The starting design was an antibody Fv set against the strands and an adjoining loop of a Staphylococcus LSM domain protein.

Target sequence: MRIEDAYRKDVIITLLNNEEYEGFVTDYENEFESETGNLVVDIQTDFAVYSFDETEIKSIRLLK

Starting design: VH: QVQLVQSGAEVKKPGSSVKVSCKASGGFSSGDVVSWVRQAPGQGLEYLGYILLYSGATNYNEKFKGRVTITADKSTSTAYMELSSLRSEDTAVYYCARYTPAVSSDGKGAAVWGQGTMVTVSS VL: DVVMTQSPLSLPVTLGQPASISCRSSQSVANGSGTNYLNWFQQRPGQSPRRLIYKASIRASGVPDRFSGSGSGTDFTLKISRVEAEDVGVYYCMQNLKFPHTFGQGTKLEIK

Backbone model:
């Protein structure tokens, strides 16, 4: 699924290195807001909020 | 099995700094979070901050007003917490804890805690 | 900061009887999907804390099923269905929705 469609949903994000992050998407930055010029997603996991650039992401799927 | 082994007890004078180490015997995963929590004698638990091993990003409890610094060295699988400008009220046991993001396929999301490091601040 | 308030602070219990510990937060610890970021920790005498429950009701790996968590929003409960001798210690709730993560004052469970 696309980053914009994951906003405020519980998801699993798989990175290009195959690491998986389960959490809730709290925010995203569009290409004008981000430092990289790409979409950036914030995911709240169990104890931290991670920020991933769309170029690092292999896939996103709903947890439920 | 992963264990977190912390450095030994320290006795410090007010105004000095302490740096506590926390070594993961099975190594760290890039997605790990290392947190630091303290407990004054006979008191409850207080959160200091964390580091994301993925990015090196940190988050600190503002109560400590820049006195705390959390770092990690991936090559030695060791995290560090440094507390500066020590006061007598900083006397506590300092714990590190490792959290891995939970995924559907295993229990790696369980928190693992170090054994604690007693830091005593006295004149 | 989110203030976590536990009751009771001292909980003498007879072996084999149930125990219940309350935790209230000064603001909701539920995220936008309704997931409650509320944890329960056990600290046995002389030991490091151990996580019992996360997301309000999910037992951590290796935690006996006599421990259960419930509640939502601002009001949470840890229950022990039948207290055993090894359950002696201090129990803390902790919220991890908002930084800094904050703990309740602790509830000391002891056998009377």
């Amino acid at each position: 699924m696309r980053i914009e469609d994951a906003y405020r949903k519980d998801v699993i994000i798989t990175l290009l290195n195959n690491e998986e992050y389960e959490g809730f998407v709290t925010d995203y930055e569009n290409e004008f807001e981000s430092e990289t010029g790409n979409l950036v997603v914030d995911i709240q996991t169990d104890f931290a909020v991670y920020s991933f650039d769309e170029t690092e992401i292999k896939s996103i799927r709903l947890l439920k | 099995q992963v264990q977190l082994v912390q450095s030994g007890a320290e006795v410090k004078k007010p105004g000095s700094s302490v740096k506590v180490s926390c070594k993961a015997s099975g190594g760290f995963s890039s997605g790990d979070v290392v947190s630091w929590v303290r407990q004054a004698p006979g008191q409850g638990l207080e959160y200091l901050g964390y580091i994301l091993l993925y990015s090196g990003a940190t988050n600190y409890n503002e109560k400590f007003k820049g006195r705390v610094t959390i770092t990690a060295d991936k090559s030695t699988s060791t995290a560090y917490m440094e507390l500066s400008s020590l006061r007598s009220e900083d006397t506590a046991v300092y714990y590190c804890a490792r959290y891995t993001p939970a995924v559907s396929s295993d229990g790696k999301g369980a928190a693992v805690w170090g054994q604690g490091t007693m830091v005593t601040v006295s004149s | 900061d989110v203030v976590m308030t536990q009751s009771p602070l001292s909980l003498p219990v007879t072996l084999g009887q149930p125990a219940s510990i309350s935790c209230r937060s000064s603001q909701s610890v539920a995220n936008g999907s309704g997931t409650n970021y509320l944890n329960w920790f056990q600290q046995r005498p002389g030991q490091s804390p151990r996580r019992l429950i996360y997301k309000a009701s999910i037992r951590a790996s290796g935690v006996p099923d006599r421990f259960s968590g419930s509640g939502s929003g601002t009001d949470f409960t840890l229950k022990i269905s039948r207290v055993e001798a090894e359950d002696v210690g201090v129990y803390y709730c902790m919220q991890n929705l908002k930084f800094p993560h904050t703990f309740g004052q602790g509830t000391k469970l002891e056998i009377k």

All structures and binding outcomes described here were computed by prediction, and none was measured. Residues are numbered sequentially along each chain, not by an antibody scheme.

Target Phe47 sat between the two antibody chains, against heavy-chain Tyr99 and light-chain Arg51, Met94, Asn96 and His101. On one side, the heavy chain covered target Ala48 and Tyr50 and reached Leu15, Phe52 and Glu56, while its CDR-H3 loop lay along target Glu20 and Tyr21. On the other, the light chain met target Phe24, Gln44 and the acidic Asp10, Glu22 and Asp46.

## Trial 1: CDR-H2 and CDR-L3

Heavy-chain Tyr54→Phe/light-chain Asn96→Arg scored far below the starting design. Tyr54 had rested on target Leu15, Phe52 and Glu56 and hydrogen-bonded to Glu56, while Asn96 had bonded to the backbone of target Asp46 beside Phe47. Phenylalanine lacks the hydroxyl, and arginine may have been too long for its site, but the variant could not be placed reliably and neither edit was isolated.

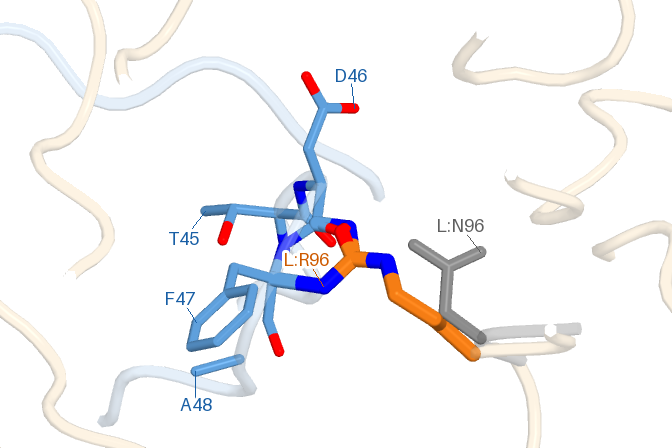
Light-chain Asn96→Arg, with the old side chain in gray, the new one in orange, and target Thr45, Asp46, Phe47 and Ala48 in blue. Throughout, dashed lines are the polar contacts of just the one model drawn; the text follows the consensus of the predictions, so the two can differ.

## Trial 2: Heavy-chain position 50

Heavy-chain Tyr50→His scored above the start and became the running best. Tyrosine had pressed against target Ala48, whereas histidine only grazed Phe47 and Ala48, and light-chain Arg51 came off target Phe47. Lighter contact does not itself explain a gain, though a smaller ring may have given the target loop room to settle.

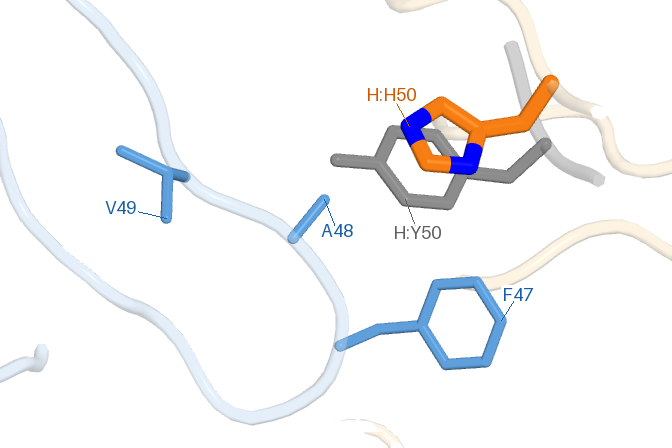
Heavy-chain Tyr50→His beside target Phe47, Ala48 and Val49.

## Trial 3: CDR-H3 and CDR-L1

With heavy-chain Tyr99→Val/light-chain Tyr37→Leu, the design scored far below the running best. Tyr99 had lain against target Phe47 and Tyr37 against target Gln44, and no dependable arrangement emerged without them. The shorter aliphatic side chains probably could not replace these broad aromatic surfaces, although the loss could have come from either edit or both.

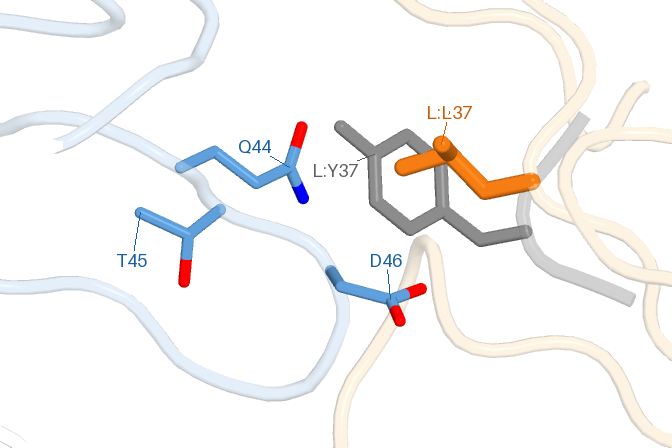
Light-chain Tyr37→Leu near target Gln44, Thr45 and Asp46.

## Trial 4: Heavy-chain position 33

Heavy-chain Val33→Trp scored far below the running best. Valine had fitted against target Phe47 and Tyr50. The new complex was too uncertain for its contacts to be read, but a bulky indole plausibly had no room beside those two rings.

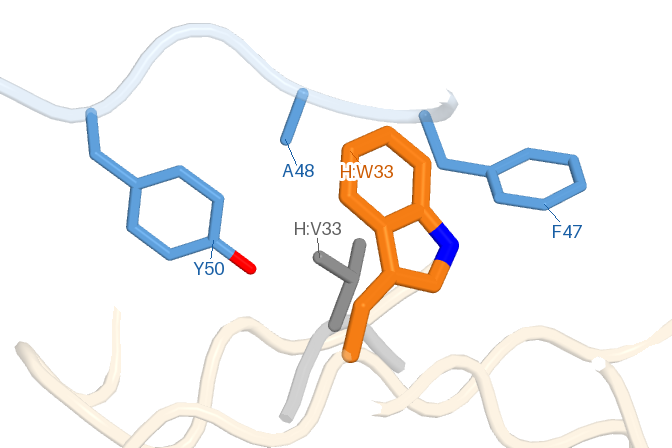
Heavy-chain Val33→Trp with target Phe47, Ala48 and Tyr50.

## Trial 5: Two heavy-chain alanines

The heavy-chain pair Ala57→Lys/Ala102→Pro scored above the running best, and both edits were carried forward. Position 57 made no lasting contact with the target before or after, and position 102 merely brushed target Glu20 in both forms. The contacts therefore left the gain unexplained. Proline may have stiffened CDR-H3, or lysine may have complemented the target's overall negative charge.

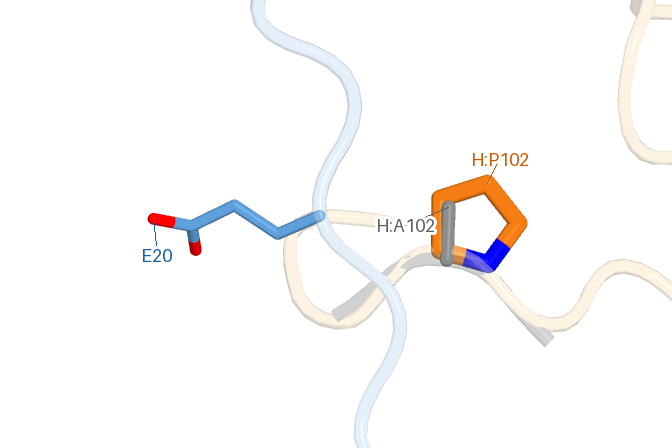
Heavy-chain Ala102→Pro next to target Glu20.

## Trial 6: Tyrosine at heavy-chain 50

The reversal, heavy-chain His50→Tyr, scored far below the running best. A faint touch on target Ala48 became full packing again, but heavy-chain Tyr47 lost its contact with target Phe47. Heavy-chain Tyr54 also gave up target Leu15 and its hydrogen bond to Glu56, bonding instead to the backbone of target Ser51. The larger ring seemed to make its own contact at its neighbours' expense.

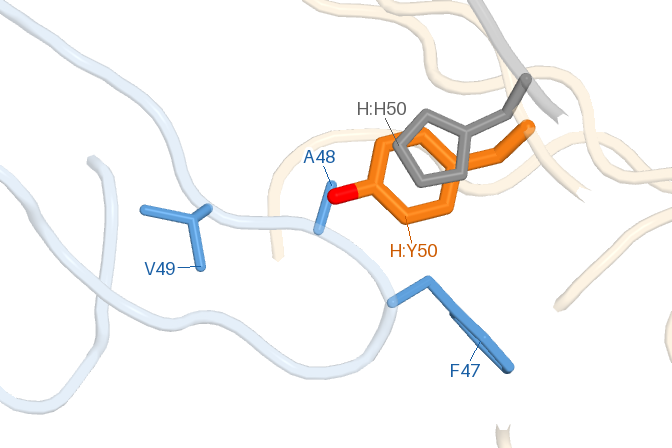
Heavy-chain His50→Tyr beside target Phe47, Ala48 and Val49.

## Trial 7: Heavy-chain position 109

A design carrying heavy-chain Gly109→Tyr scored below the running best. Glycine had scarcely reached target Asp46, and tyrosine packed against it. However, heavy-chain Pro101 left target Thr45, and heavy-chain Val103 lost its backbone-to-backbone hydrogen bond with target Glu20. Accommodating the ring may have pulled CDR-H3 away from the target strand.

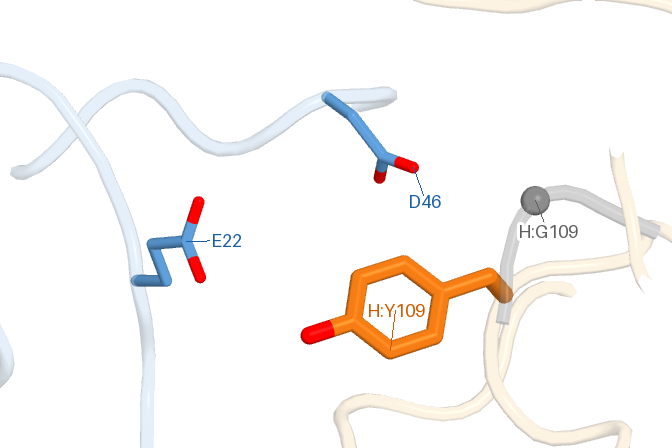
Heavy-chain Gly109→Tyr with target Glu22 and Asp46.

## Trial 8: Light-chain position 101

Light-chain His101→Tyr scored above the running best and was kept. Like histidine, tyrosine packed against target Phe47, but it also hydrogen-bonded to that residue's backbone. Its longer reach and terminal hydroxyl probably added a polar anchor without sacrificing the aromatic contact.

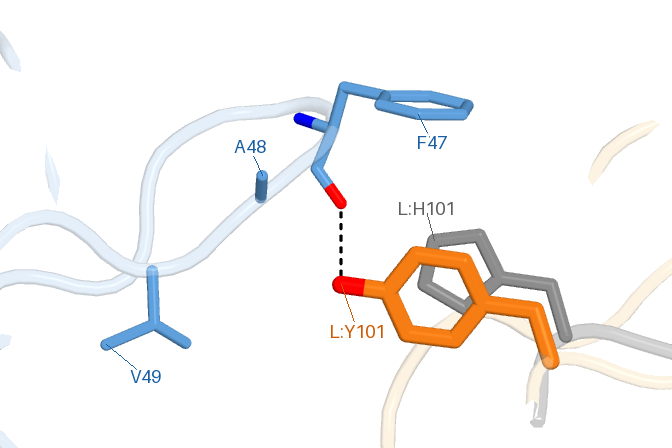
Light-chain His101→Tyr near target Phe47, Ala48 and Val49.

## Trial 9: Two CDR-H2 positions

Together, heavy-chain His50→Tyr/Tyr54→Arg scored far below the running best. The new tyrosine leaned on target Ala48 and bonded to the backbone of Val49. Arginine kept target Phe52 and formed a salt bridge with Glu56, but left Leu15. Although light-chain Lys55 gained a salt bridge to target Glu22, heavy-chain Val33 and Tyr47 both lost target Phe47, and heavy-chain Pro101 lost target Thr45. Given trial 6, the edit at position 50 was the likelier cause.

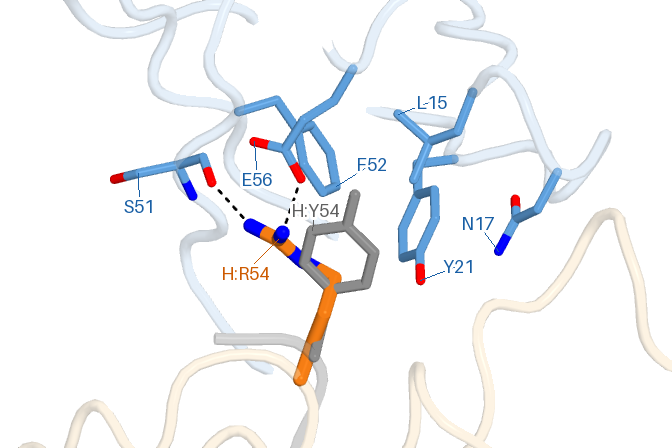
Heavy-chain Tyr54→Arg among target Leu15, Asn17, Tyr21, Ser51, Phe52 and Glu56.

## Trial 10: Heavy-chain position 50 alone

On its own, heavy-chain His50→Tyr again scored far below the running best, which now included light-chain Tyr101. The ring returned to target Ala48, and the backbone of light-chain Leu97 gained a hydrogen bond to target Gln44. In exchange, heavy-chain Val33 lost target Phe47, and light-chain Asn31 and Tyr37 lost hydrogen bonds to target Gln44. Every return of this tyrosine had cost some heavy-chain packing around target Phe47, suggesting that it changed how the loop was seated.

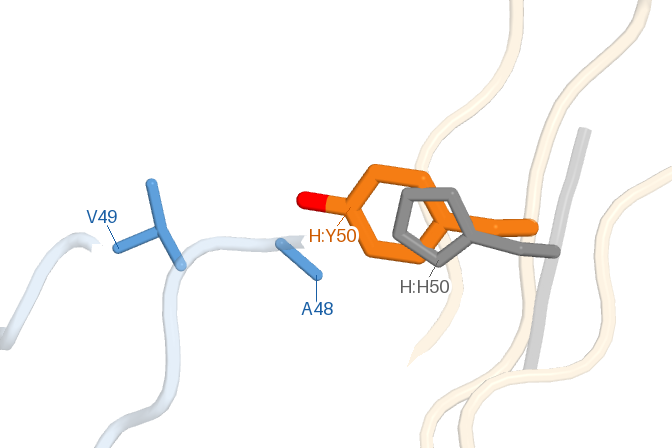
Heavy-chain His50→Tyr next to target Ala48 and Val49.

## Trial 11: Heavy-chain 54 and light-chain 96

Heavy-chain Tyr54→Leu/light-chain Asn96→Met scored far below the running best. Tyr54 had held its patch on target Leu15, Phe52 and Glu56, and Asn96 had by now been bonding to the backbone of both target Asp46 and Phe47. Neither replacement side chain can donate a hydrogen bond, which may have mattered. As in trial 1, changing these two positions together left no trustworthy complex to inspect.

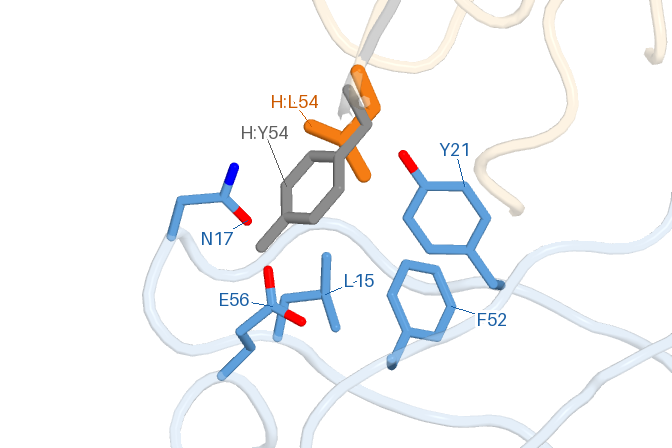
Heavy-chain Tyr54→Leu with target Leu15, Asn17, Tyr21, Phe52 and Glu56.

## Trial 12: Heavy-chain 54 and 102

The heavy-chain combination Tyr54→Val/Pro102→Tyr scored about level with the running best and was not kept. Valine touched target Tyr50 and Phe52, giving up Leu15 and Glu56. Tyr102 retained proline's contact with target Tyr21 and added packing and a hydrogen bond at Glu19. Heavy-chain Ser35 also reached target Phe47, and heavy-chain Val103 reached target Ile12 and Tyr21. Gains may have offset losses, but in this setting tyrosine at position 54 was dispensable.

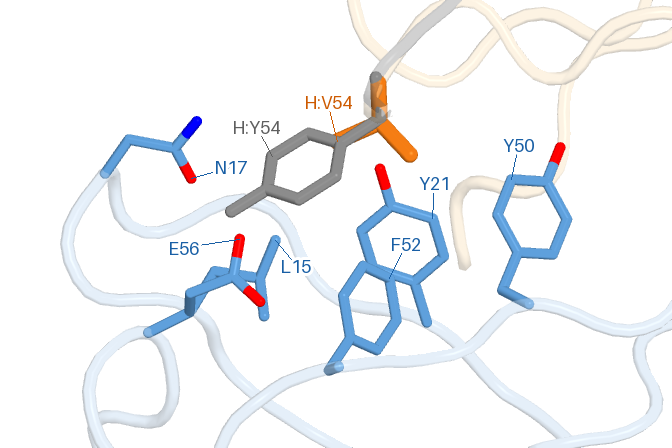
Heavy-chain Tyr54→Val among target Leu15, Asn17, Tyr21, Tyr50, Phe52 and Glu56.

## Trial 13: Heavy-chain position 54 alone

Heavy-chain Tyr54→Arg scored about the same as the running best, which stayed in place. Arginine preserved the packing on target Leu15 and Phe52 and made salt bridges with Glu19 and Glu56. Meanwhile, heavy-chain Pro102 moved from target Tyr21 to Asp46, heavy-chain Pro101 left target Thr45, and the CDR-H3 backbone bond to target Glu20 disappeared, perhaps cancelling any benefit.

This result supported heavy-chain position 50 as the problem in trial 9. It also cast suspicion on the light-chain Asn96 edits in trials 1 and 11, though those were never tested alone.

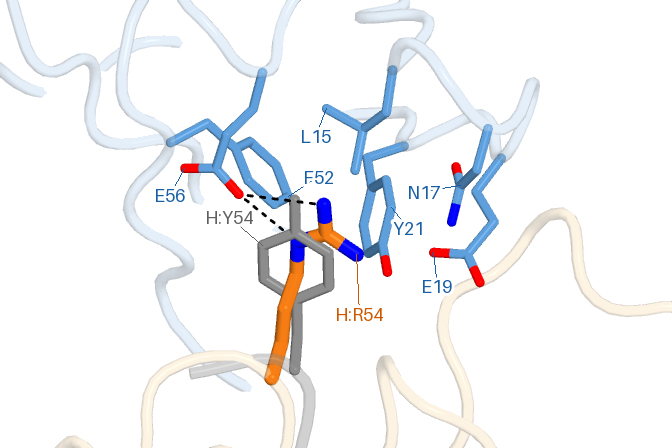
Heavy-chain Tyr54→Arg with target Leu15, Asn17, Glu19, Tyr21, Phe52 and Glu56.

## Trial 14: Light-chain position 33

With light-chain Ser33→Lys, the design scored below the running best. Lysine stayed against target Phe24 and replaced serine's hydrogen bond to Asp10 with packing and a salt bridge. Nearby, light-chain Tyr37 traded its bonds to the backbone of target Gln44 and Thr45 for one to the Gln44 side chain. A salt bridge from a flexible lysine may have been poor compensation for those backbone bonds.

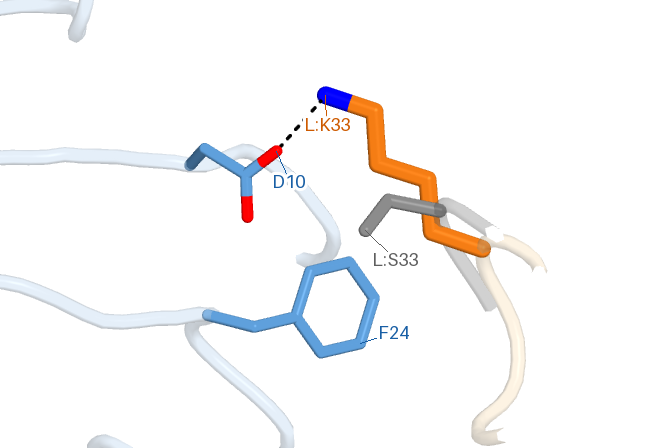
Light-chain Ser33→Lys beside target Asp10 and Phe24.

## Trial 15: Heavy-chain 102 and 109

Heavy-chain Pro102→Leu/Gly109→Lys scored roughly even with the running best, and neither edit was retained. Lysine formed a salt bridge with target Asp46, which glycine had hardly touched. Leucine lost proline's packing on target Tyr21 and only skimmed Glu20, while heavy-chain Val103 lost both its packing and its backbone bond with target Glu20. The new charge pair appeared to balance a looser fit along the strand.

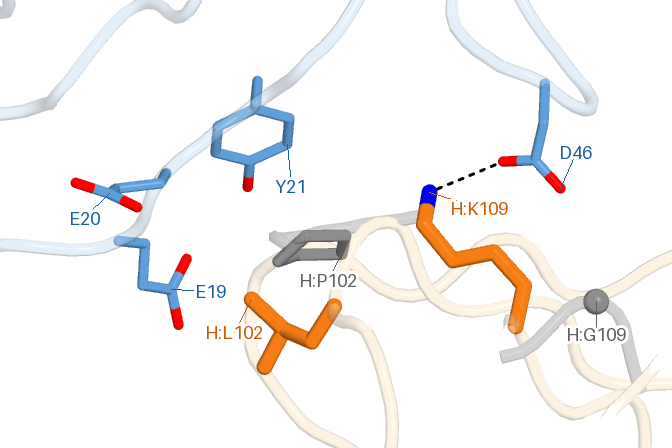
Heavy-chain Pro102→Leu/Gly109→Lys with target Glu19, Glu20, Tyr21 and Asp46.

## Trial 16: CDR-H1 and CDR-L1

The pairing of heavy-chain Gly31→Lys/light-chain Ser33→Tyr scored below the running best. Lysine kept glycine's backbone bond to target Tyr50, lay against Glu19 and Tyr21, and bonded to the Glu20 backbone. Tyrosine stayed on target Phe24 but exchanged the bond to Asp10 for bonding and packing with target Arg8.

Elsewhere, heavy-chain Pro102 left target Tyr21, heavy-chain Val103 lost its backbone bond to target Glu20, and light-chain Asn31 lost its bond to target Gln44. Either larger side chain could have displaced contacts more useful than those it added.

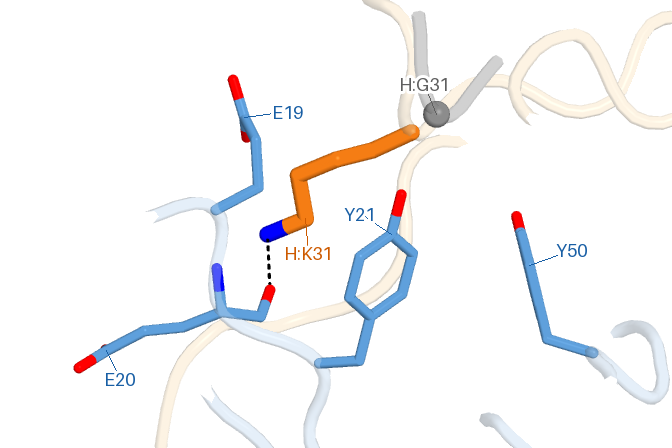
Heavy-chain Gly31→Lys near target Glu19, Glu20, Tyr21 and Tyr50.

## Trial 17: Heavy-chain 101 and 103

Heavy-chain Pro101→Gly/Val103→Ile scored above the running best and replaced it. Proline had packed against target Thr45 and Tyr50, whereas glycine only grazed these and Tyr21. Isoleucine kept valine's backbone bond and packing with target Glu20 and extended to Glu22, and heavy-chain Pro102 gained contact with target Glu19. Glycine's flexibility and isoleucine's extra carbon may have fitted the loop more closely to the strand, but their contributions were not separated.

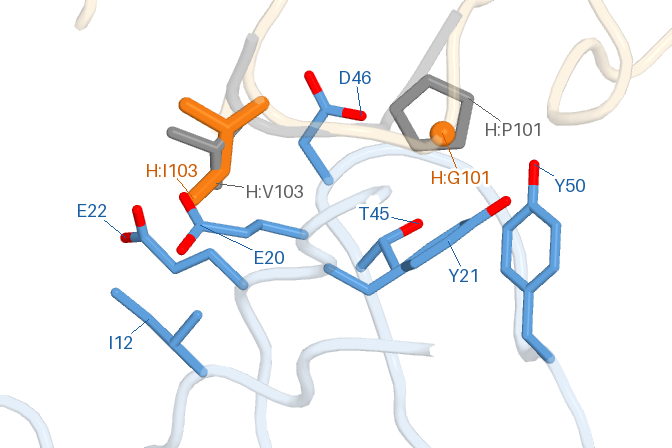
Heavy-chain Pro101→Gly/Val103→Ile among target Ile12, Glu20, Tyr21, Glu22, Thr45, Asp46 and Tyr50.

## Trial 18: Light-chain position 55

Light-chain Lys55→Tyr scored about on a par with the running best and was not adopted. Tyrosine lay against target Asp46, as lysine had, and both it and light-chain Arg51 gained hydrogen bonds to that residue's backbone. Heavy-chain Ser35 picked up target Phe47, but light-chain Met94 lost it, and light-chain Tyr37 came off target Asp46. The contacts around the loop seemed to have been redistributed with little net effect.

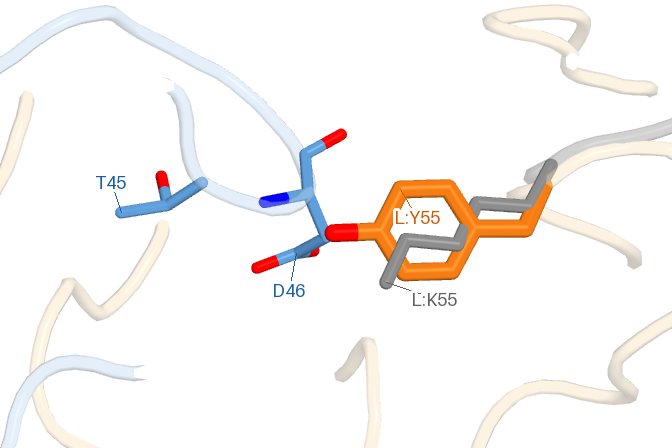
Light-chain Lys55→Tyr beside target Thr45 and Asp46.

## The overall best

The design from trial 17 was the overall best and scored far above the start, with a confidently predicted interface. It carried heavy-chain Tyr50→His/Ala57→Lys/Pro101→Gly/Ala102→Pro/Val103→Ile and light-chain His101→Tyr.

Final design: VH: QVQLVQSGAEVKKPGSSVKVSCKASGGFSSGDVVSWVRQAPGQGLEYLGHILLYSGKTNYNEKFKGRVTITADKSTSTAYMELSSLRSEDTAVYYCARYTGPISSDGKGAAVWGQGTMVTVSS VL: DVVMTQSPLSLPVTLGQPASISCRSSQSVANGSGTNYLNWFQQRPGQSPRRLIYKASIRASGVPDRFSGSGSGTDFTLKISRVEAEDVGVYYCMQNLKFPYTFGQGTKLEIK

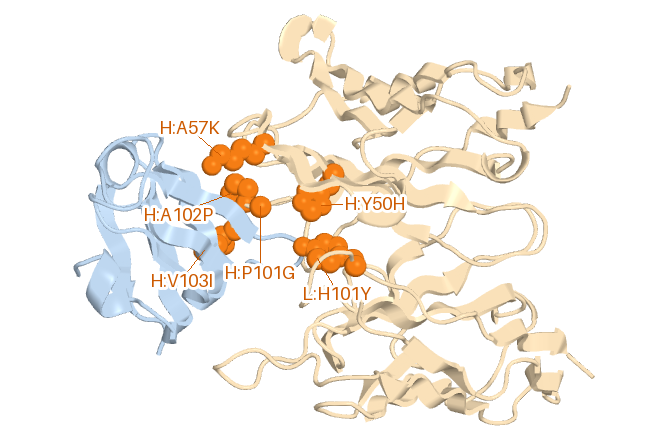
The whole final complex, with the target in pale blue, the binder in pale orange, and side chains that differ from the start as orange spheres.

## What the target wanted from a binder

The predictions favored a close but uncrowded enclosure of target Phe47, formed by heavy-chain Val33, Tyr47 and Tyr99 and light-chain Met94 and Tyr101. Histidine was strongly preferred to tyrosine at heavy-chain 50, as was valine to tryptophan at heavy-chain 33. They also favored hydrogen-bonding side chains facing the target backbone from Gln44 to Phe47, supplied by light-chain Tyr37, Asn96 and Tyr101. The case for retaining heavy-chain Tyr99 and light-chain Tyr37 and Asn96 rested on paired edits.

Along target Glu19 to Glu22, the favored CDR-H3 had heavy-chain Gly101, Pro102 and Ile103, with a backbone bond to target Glu20. Small residues did well at the margins, where serine outscored lysine at light-chain 33 and glycine outscored tyrosine at heavy-chain 109. Heavy-chain 54 was more permissive, accepting tyrosine or arginine against target Leu15, Phe52 and Glu56.

Although the target was acidic, no variant that gave an edited residue a new salt bridge scored above the running best. The predictions favored avoiding added charge or bulk wherever it cost packing around target Phe47 or existing hydrogen bonds to the target's backbone.